Target: coiled coil domain-containing protein from Alphaproteobacteria, MKGKGRTMAPNASYEKLKASLDEWEAELDKLQAKARKFQAGQQEDFKRQVDEVRRQRDKAHDLIKGLESSSESAFNEMRKGAEKALDDMNEALKKARSHYQ
Starting binder: MSSEFKELLLELARAALRFGKKTADAILELVENPETRPVGLAIAASTLGMLAITAGIAYEKAGDEELAKEIKEFATELFEEVEEKAKKSSQ

Backbone model:
Amino acid sequence: MKGKGRTMAPNASYEKLKASLDEWEAELDKLQAKARKFQAGQQEDFKRQVDEVRRQRDKAHDLIKGLESSSESAFNEMRKGAEKALDDMNEALKKARSHYQ
Amino acid sequence: MSSEFKELLLELARAALRFGKKTADAILELVENPETRPVGLAIAASTLGMLAITAGIAYEKAGDEELAKEIKEFATELFEEVEEKAKKSSQ
Repeated sequence: MKGKGRTMAPNASYEKLKASLDEWEAELDKLQAKARKFQAGQQEDFKRQVDEVRRQRDKAHDLIKGLESSSESAFNEMRKGAEKALDDMNEALKKARSHYQ
Repeated sequence: MSSEFKELLLELARAALRFGKKTADAILELVENPETRPVGLAIAASTLGMLAITAGIAYEKAGDEELAKEIKEFATELFEEVEEKAKKSSQ
């Protein structure tokens, strides 16, 4: 699209979300900096956790790149991703319960 | 694991939960509007994924079952609302 072809400025929710994502990235950087006082192995472990969180953000970016696909396609991808995330949370909670008895 | 490192893990999980709570209404508005729905769905998926990761961190690594359940409950509510908004507006 030459120049901008969308009227994104009227959507205050989009602007708020962009600002919140910037704050979120800065907060992740701040938390990573706090990890520097721990041993090298712990610093690396924490960095892996932060990087995994950032990877979830990158999944959203990939879905946005698929804007050429229909809204139905975008919804189905969100549904599958959300269902897997919820299943993973449920499995983690079940597994921990059985191990910490 | 030291209690200080455990607290840092919990800070990460609480930060993710705060982000989710702060952005939920904006996500739902983007999903409800057909013009912005693909963006809204993408951000919803990202947010739910981040919540899932940090719930696991809170429970498995930091041992805070209560925080993990709180994150799970919020994520479940967000997913259900996103699904309802996307479904309603597609009619």

Every structure and every outcome below is computed from predicted interfaces; none has been measured in an experiment.

What happens when Glu4Phe/Ala68Ser puts an aromatic ring near the start of the binder's helix 1 and a small polar group on its helix 3?

Result: the variant ranks worse, so the starting design remains the current lead. Glu4 already touches the target's Phe38, and Phe4 touches only that same residue, so the ring brings no new partner. Ala68 has a marginal contact with the target's Leu93, which Ser68 loses. Binder Leu30 also lets go of the target's Tyr14. Giving up a charged residue for an oily one without gaining contacts may be a poor trade, though the pair can't be separated.

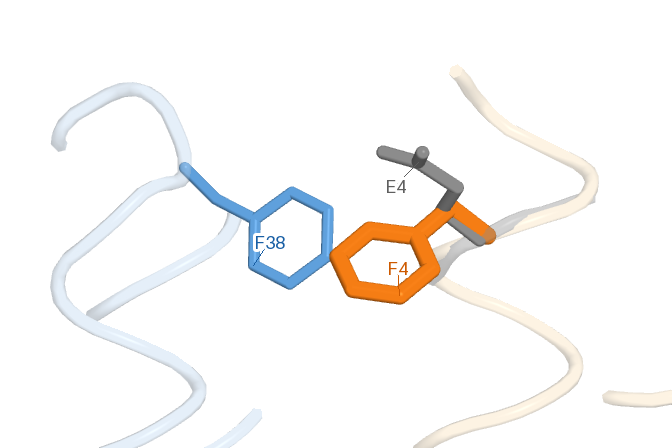
Glu4Phe beside the target's Phe38, with the old side chain gray, the new one orange, the target blue, and the old binder laid onto the new pose. Only one of the repeated predictions is pictured each time, with dashes for its possible hydrogen bonds; the text goes by what most predictions agree on, which may be fewer bonds.

Can the far end of helix 1 and the facing part of helix 2 be repacked with Ala26Pro/Leu30His/Ile43Leu?

Result: this one ranks about the same, and the current lead is kept. Ala26 touches the target's Ser13, while Pro26 touches Leu17 instead. Leu30 packs against Ser13, Tyr14 and Leu17; His30 loses Tyr14 but hydrogen-bonds to Ser13. On helix 2, Leu43 keeps Ile43's contact with Leu17 and adds Leu21. The losses and gains probably offset each other.

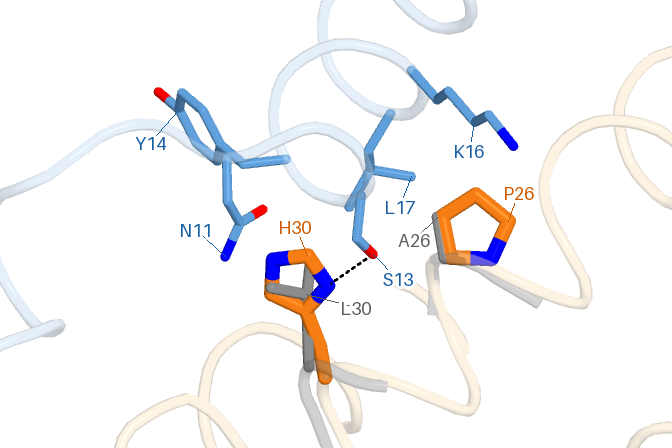
Leu30His and Ala26Pro near the target's Ser13, Tyr14, Lys16 and Leu17.

Does helix 1 need an oily side chain at position 8, or will Leu8Ser/Glu35Asp do?

Result: the variant ranks far worse and is dropped. Leu8 sits among the target's Lys34, Ala35, Phe38 and Phe46, and Ser8 keeps only the two phenylalanines. Glu35, in a loop, touches nothing on the target before or after. Small, polar serine probably fills this greasy site poorly, and the new contacts that neighboring Phe5 and Leu12 make elsewhere do not make up for it.

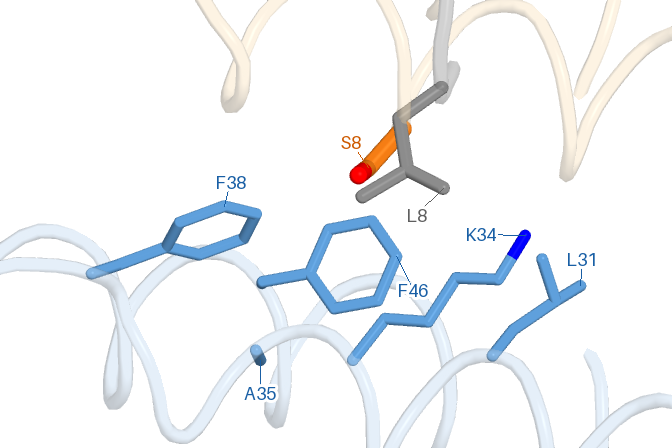
Leu8Ser among the target's Leu31, Lys34, Ala35, Phe38 and Phe46.

How much do two side chains further along helix 2 matter, tested with Ala55Ser/Tyr59Leu?

Result: there is little to separate this variant from the current lead, which stays in place. Ser55 keeps Ala55's contact with the target's Met89. Leu59 keeps Tyr59's contacts with Leu93 and Ala96 and adds Ala92. Leucine is oily enough to stand in for the tyrosine here, which may be why so little changes.

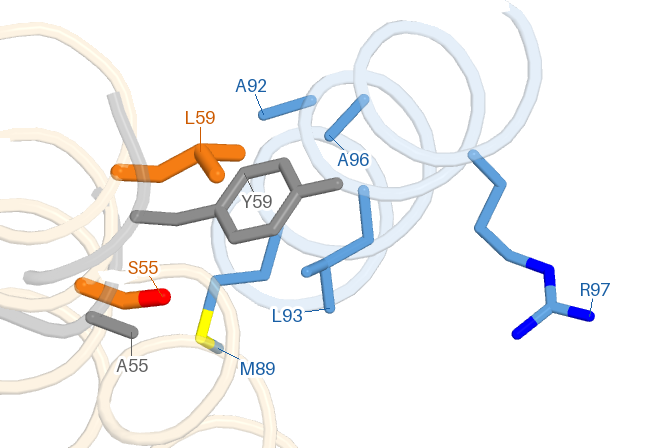
Tyr59Leu and Ala55Ser near the target's Met89, Ala92, Leu93 and Ala96.

What if a salt bridge on helix 1 is removed while helix 2 gains a larger ring, as in Glu11Ser/Leu48Phe?

Result: it ranks about the same, and the lead does not change. Glu11 packs against the target's Leu31 and forms a salt bridge with Lys34; Ser11 loses the bridge and nearly all of the Leu31 contact. Leu48 touches Ala82, but Phe48 has no steady partner. The contacts alone would suggest a loss, and they don't explain why the ranking holds.

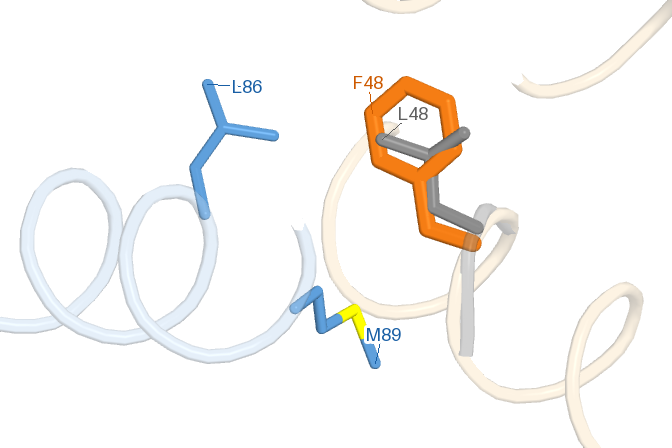
Leu48Phe near the target's Leu86 and Met89, with the old binder laid onto the new pose.

Can branched isoleucine replace two larger or differently shaped oily residues, in Phe5Ile/Leu41Ile?

Result: again the ranking is about the same, and the current lead is retained. On helix 1, Phe5 packs against the target's Phe38, Gln42 and Phe46, and Ile5 gives up only Phe46. On helix 2, Leu41 touches Ala74, Phe75 and Met78, and Ile41 gives up only Ala74. Both sites stay oily, which probably preserves most of what they offer.

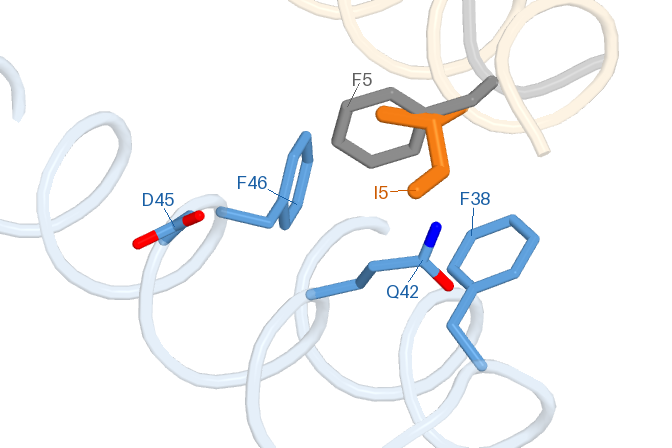
Phe5Ile near the target's Phe38, Gln42, Asp45 and Phe46.

Would more polar chemistry suit three sites, as in Ala26Asp/Leu41Glu/Lys61Asn?

Result: this variant ranks better and becomes the current lead, with all three mutations carried forward. Asp26 hydrogen-bonds to the target's Ser13 and reaches Lys16 and Leu17, where Ala26 touched only Ser13. An acid beside Lys16 is a plausible charge match. The other two changes look less helpful: Glu41 loses its oily contacts and lies near the like-charged Glu83, while Asn61 gives up Lys61's salt bridge with Asp45. The gain belongs to the set, not provably to Asp26.

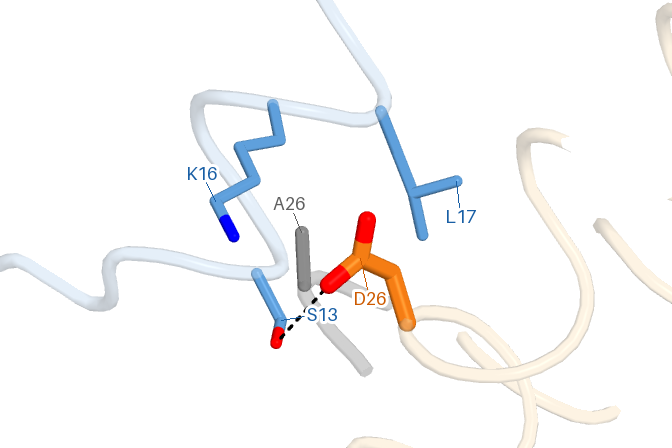
Ala26Asp near the target's Ser13, Lys16 and Leu17.

With Glu41 now in the lead, does reversing its charge help, in Lys22Arg/Glu35Asp/Glu41Lys?

Result: the outcome is about the same, so the lead stands. Arg22, on helix 1, keeps Lys22's salt bridge with the target's Glu23. Asp35 keeps the loop's marginal contact with Met8. Lys41 leaves the like-charge closeness to Glu83 and packs against Phe75, but a few contacts around helices 2 and 3 disappear. Keeping a positive charge at position 22 probably helps the variant hold level.

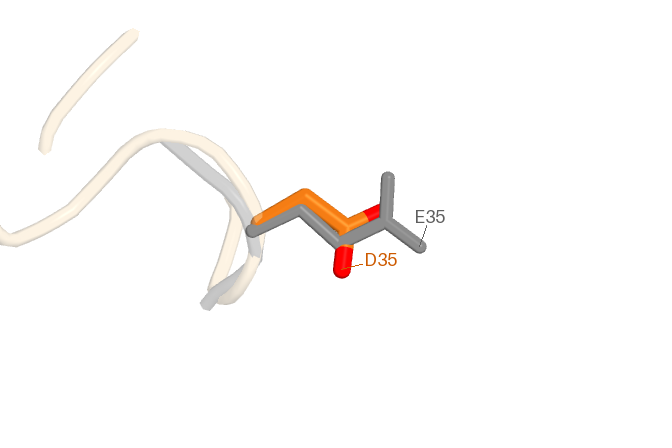
Glu35Asp in the binder's loop, with the old binder laid onto the new pose and no target residue close enough to be drawn.

Can position 5 turn polar while an acid shortens and a proline enters helix 2, in Phe5Gln/Glu11Asp/Ala52Pro?

Result: the variant ranks worse and is set aside. Gln5 hydrogen-bonds to the target's Gln42 and still touches Phe38, but loses Phe46. Asp11 loses Glu11's salt bridge with Lys34 and keeps only marginal contacts. Pro52 exchanges Met89 for Leu93. A polar side chain may suit the phenylalanines around position 5 less well than an oily one, but three changes arrive together.

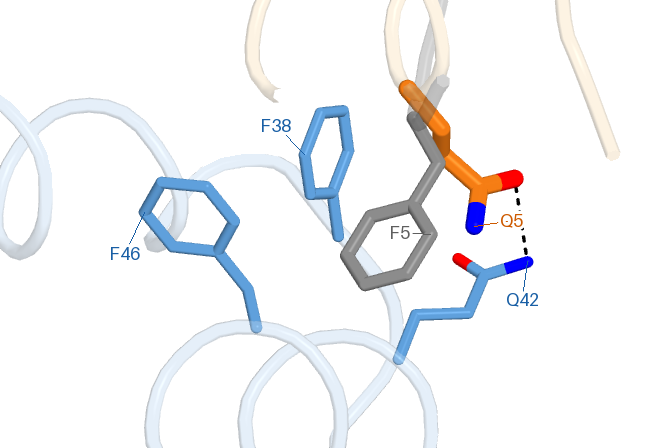
Phe5Gln near the target's Phe38, Gln42 and Phe46.

Is there anything to gain from larger oily side chains on the binder's other helices, with Pro38Phe/Thr76Ile?

Result: no clear change in ranking, and the lead carries on. On helix 2, Phe38 keeps Pro38's contacts with the target's Phe75 and Arg79 and adds Ala82. On helix 3, Ile76 keeps Thr76's contact with Arg97. Extra oily surface here seems to add little, perhaps because the original contacts are already in place.

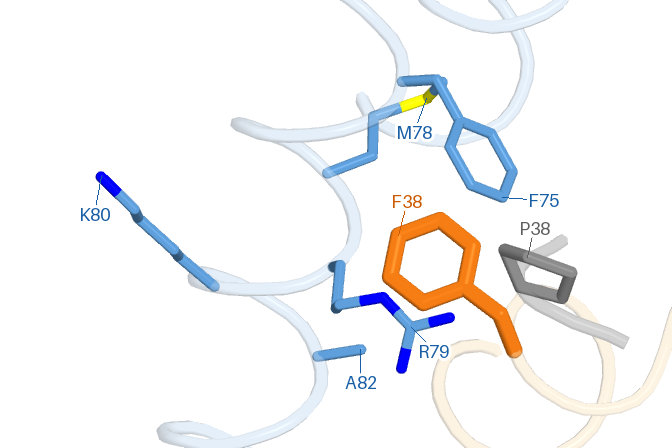
Pro38Phe near the target's Phe75, Met78, Arg79, Lys80 and Ala82.

If serine is small for position 8, what about a large ring there, in Leu8Phe/Asn61His?

Result: the variant ranks far worse, and the lead is unchanged. Phe8 keeps all of Leu8's partners, Lys34, Ala35, Phe38 and Phe46, and even adds the target's Leu31. His61 loses Asn61's marginal contact with Gln49. More contacts do not mean a better ranking here; the extra bulk may simply fit badly.

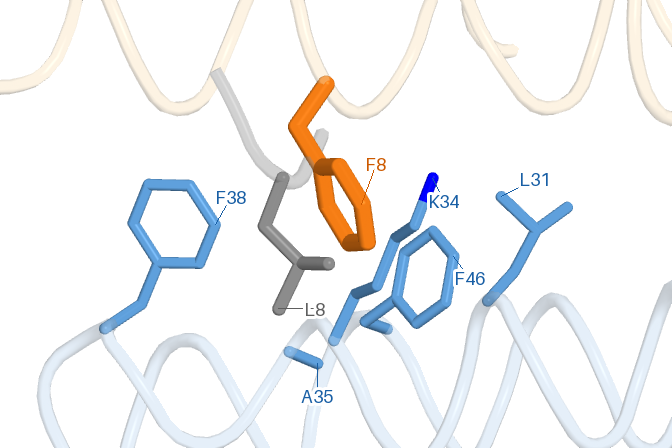
Leu8Phe among the target's Leu31, Lys34, Ala35, Phe38 and Phe46.

What do Lys22His/Gly49Leu/Met50His do to a charged site on helix 1 and a neighboring pair on helix 2?

Result: this ranks far worse and is not adopted. Met50 packs against the target's Trp24, Val53, Gln56 and Arg57; His50 loses Trp24, though its side chain hydrogen-bonds to the backbone of Arg57. Leu49 gains contacts with Gln56, Gly81 and Ala82. His22 loses the salt bridge with Glu23. Histidine's more polar ring may replace methionine poorly, but the damage can't be assigned to one site.

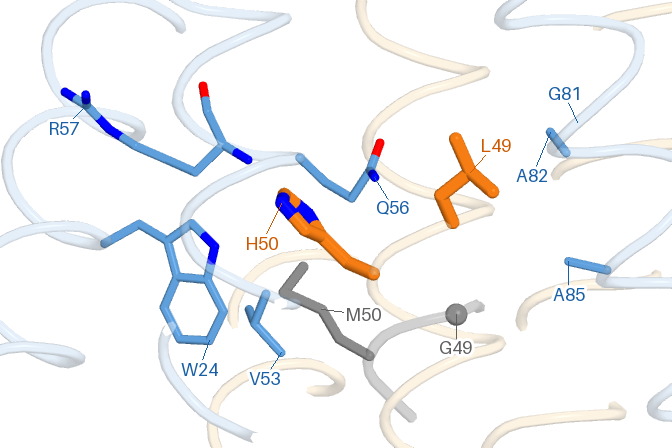
Met50His and Gly49Leu near the target's Trp24, Val53, Gln56, Arg57, Gly81 and Ala82.

Is a slightly smaller oily residue enough at position 8, in Leu8Val/Asp26Gln?

Result: it ranks far worse, leaving the lead as it was. Val8 keeps the target's Phe38 and Phe46 but loses Lys34 and Ala35. Gln26 still touches Ser13, Lys16 and Leu17, without Asp26's hydrogen bond to Ser13 or its negative charge. Valine is oily but shorter than leucine, so size probably matters at position 8 as well as oiliness.

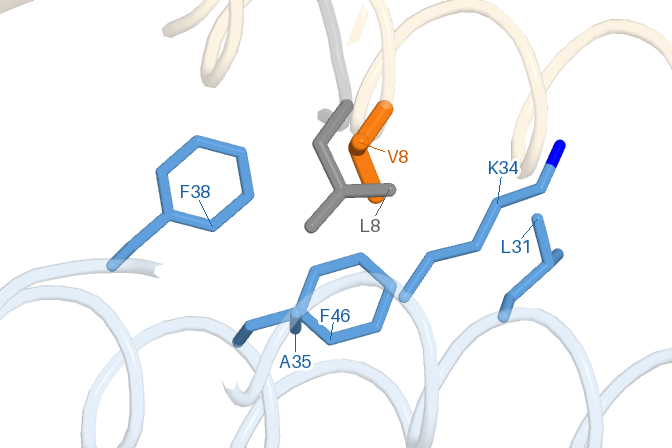
Leu8Val among the target's Leu31, Lys34, Ala35, Phe38 and Phe46.

Can two helix 1 positions both become valine, in Glu11Val/Phe19Val?

Result: the variant ranks far worse and goes no further. In the lead, Glu11 contacts the target's Leu31 and Lys34, with a salt bridge to the latter, while Phe19 packs against Ser20, Leu21 and Trp24. The prediction no longer places the mutated binder reliably, so its new contacts can't be read. Losing both a charge and a large aromatic ring is a likely cause, with no way to divide the blame.

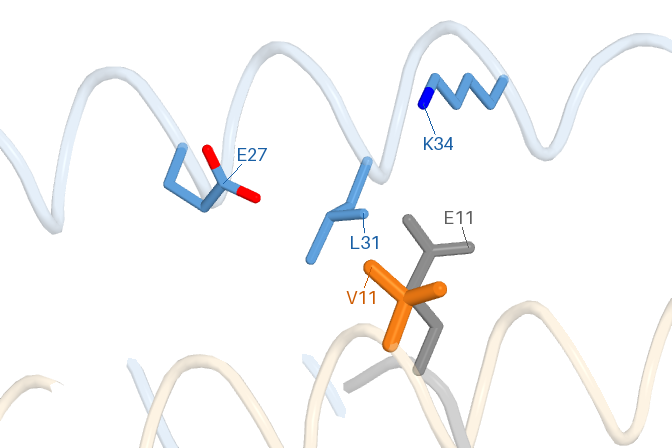
Glu11Val near the target's Glu27, Leu31 and Lys34.

Would a polar side chain on helix 1 and a smaller residue on helix 2 work, in Leu9Gln/Ala42Gly?

Result: the variant ranks better and takes over as the current lead, carrying both mutations forward. Gln9 keeps Leu9's contact with the target's Phe46 and adds a hydrogen bond to Gln49. Gly42 is left with only marginal contacts to Leu63 and Met78. Nearby, Ile43 picks up Leu63, and Asn61 now hydrogen-bonds to Gln49. Gln9's match with a polar partner is a plausible help, though Gly42 may contribute too.

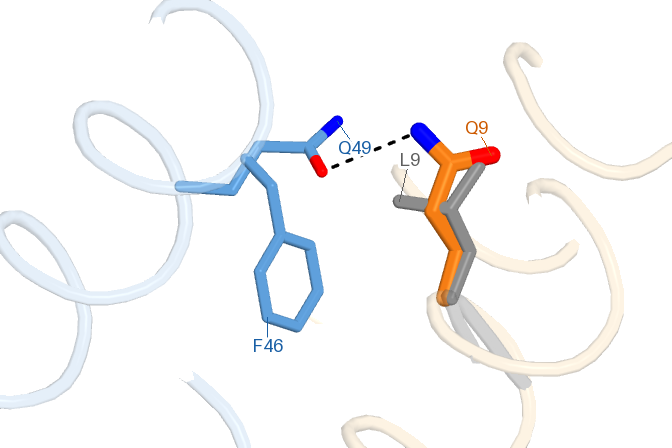
Leu9Gln near the target's Phe46 and Gln49, with the old binder laid onto the new pose.

How does the new lead take extra charge, in Asp26Glu/Ile43Lys/Tyr59Glu?

Result: it ranks worse, and the lead holds. Glu26 keeps the target's Ser13 and Lys16 but loses Leu17. Ile43 packs against Ala60, Leu63 and Ile64, whereas Lys43 touches only Leu17. Position 59 has no steady target contact in either version. Putting a charge where Ile43 meets an oily patch is probably unfavorable, but the mutations are not tested apart.

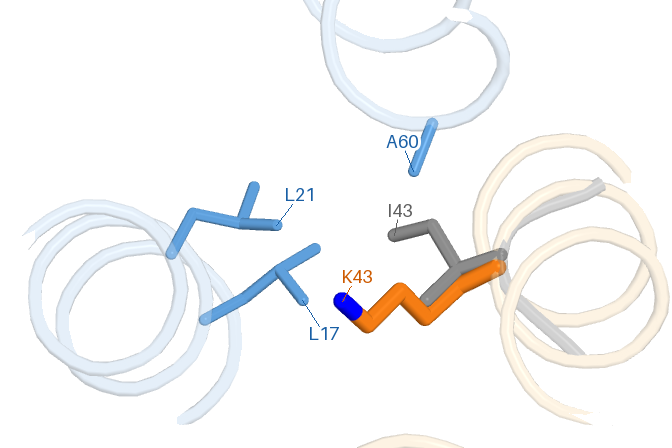
Ile43Lys near the target's Leu17, Leu21 and Ala60, with the old binder laid onto the new pose.

Can polar residues replace two oily anchors on helix 1, in Phe19Asn/Leu30Gln/Lys72Arg?

Result: the variant ranks far worse and is rejected. Asn19 keeps only the target's Trp24, losing Ser20 and Leu21. Gln30 hydrogen-bonds to Ser13 but loses Tyr14 and Leu17. On helix 3, Arg72 gains contact and a hydrogen bond with Tyr100. The whole binder also shifts on the target. New polar contacts probably don't repay the lost oily packing, though the shift blurs the cause.

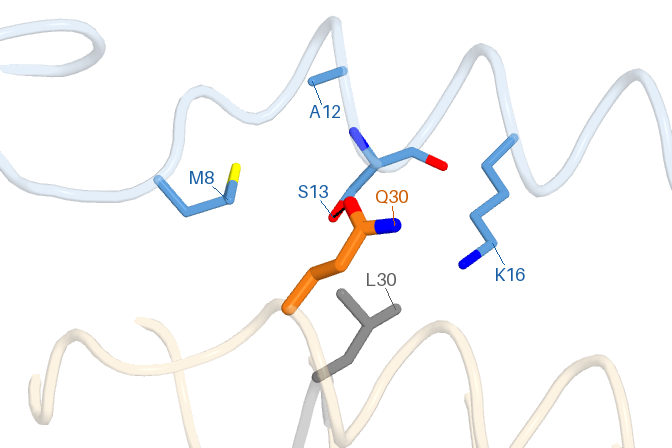
Leu30Gln near the target's Met8, Ala12, Ser13 and Lys16, with the old binder laid onto the new pose.

Does a polar side chain of similar length work in place of methionine, in Gly49Ser/Met50Gln?

Result: it ranks far worse, so the lead is kept. Gln50 holds on to the target's Gln56 but loses Trp24, Val53 and Arg57. Ser49 has only marginal contacts, with Ala85 and Met89. Glu4 gains a salt bridge with Lys37, which does not rescue the ranking. Methionine's oily character probably matters beside Trp24 and Val53, although Gly49 changes at the same time.

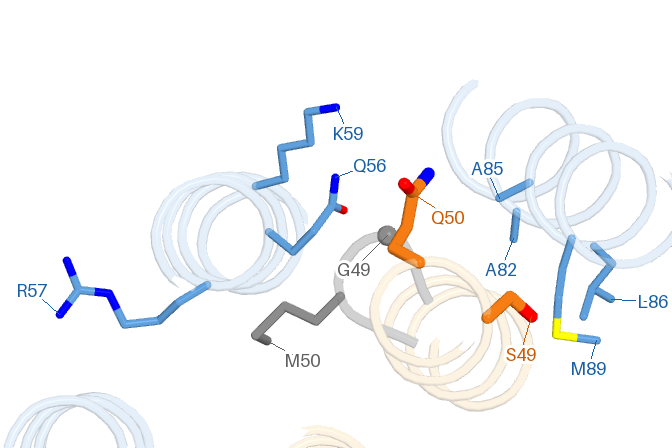
Met50Gln and Gly49Ser near the target's Gln56, Arg57, Ala82, Ala85 and Met89.

The best design overall is the variant with Leu9Gln/Ala42Gly added to Ala26Asp/Leu41Glu/Lys61Asn. It ranks better than the starting binder.

Final binder: MSSEFKELQLELARAALRFGKKTADDILELVENPETRPVGEGIAASTLGMLAITAGIAYENAGDEELAKEIKEFATELFEEVEEKAKKSSQ

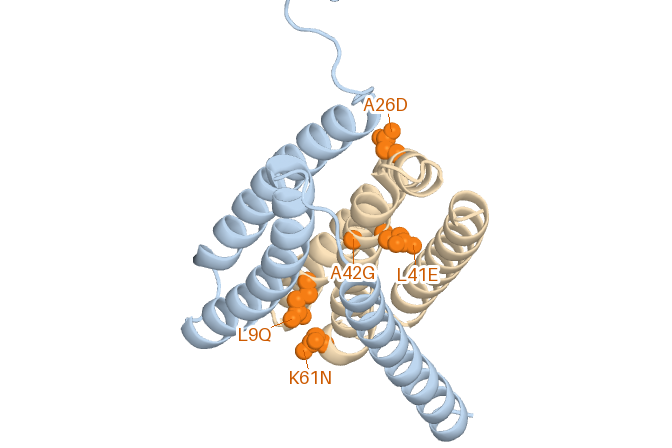
The whole final complex, with the target pale blue, the binder pale orange, and the side chains that differ from the start shown as orange spheres.

What does this target want from a binder? The predictions favor an oily core with polar and charged contacts around it. Leu8 is the clearest anchor: serine, valine and phenylalanine all fall far behind there, each with a companion mutation, so a leucine-sized side chain looks best against the target's Ala35, Phe38 and Phe46. Phe19 and Met50, which both meet Trp24, also look worth keeping oily, though every test of them includes other changes. Position 5 tolerates isoleucine, while glutamine appears only in a weaker combination. Position 43 accepts leucine; lysine there is a doubtful choice.

Around that core, a positive charge at position 22 suits Glu23, and arginine serves as well as lysine. Asp26 beside Lys16 and Gln9 beside Gln49 both belong to combinations that improve the ranking, so they are sensible choices but not proven causes. The salt bridge from Glu11 to Lys34 is less certain, since serine at position 11 holds level in one pairing.

The predictions advise against changing the size of Leu8, putting polar groups in place of the oily anchors, or trusting a new contact or hydrogen bond to pay for lost packing. Positions 38, 55, 59 and 76 look more forgiving.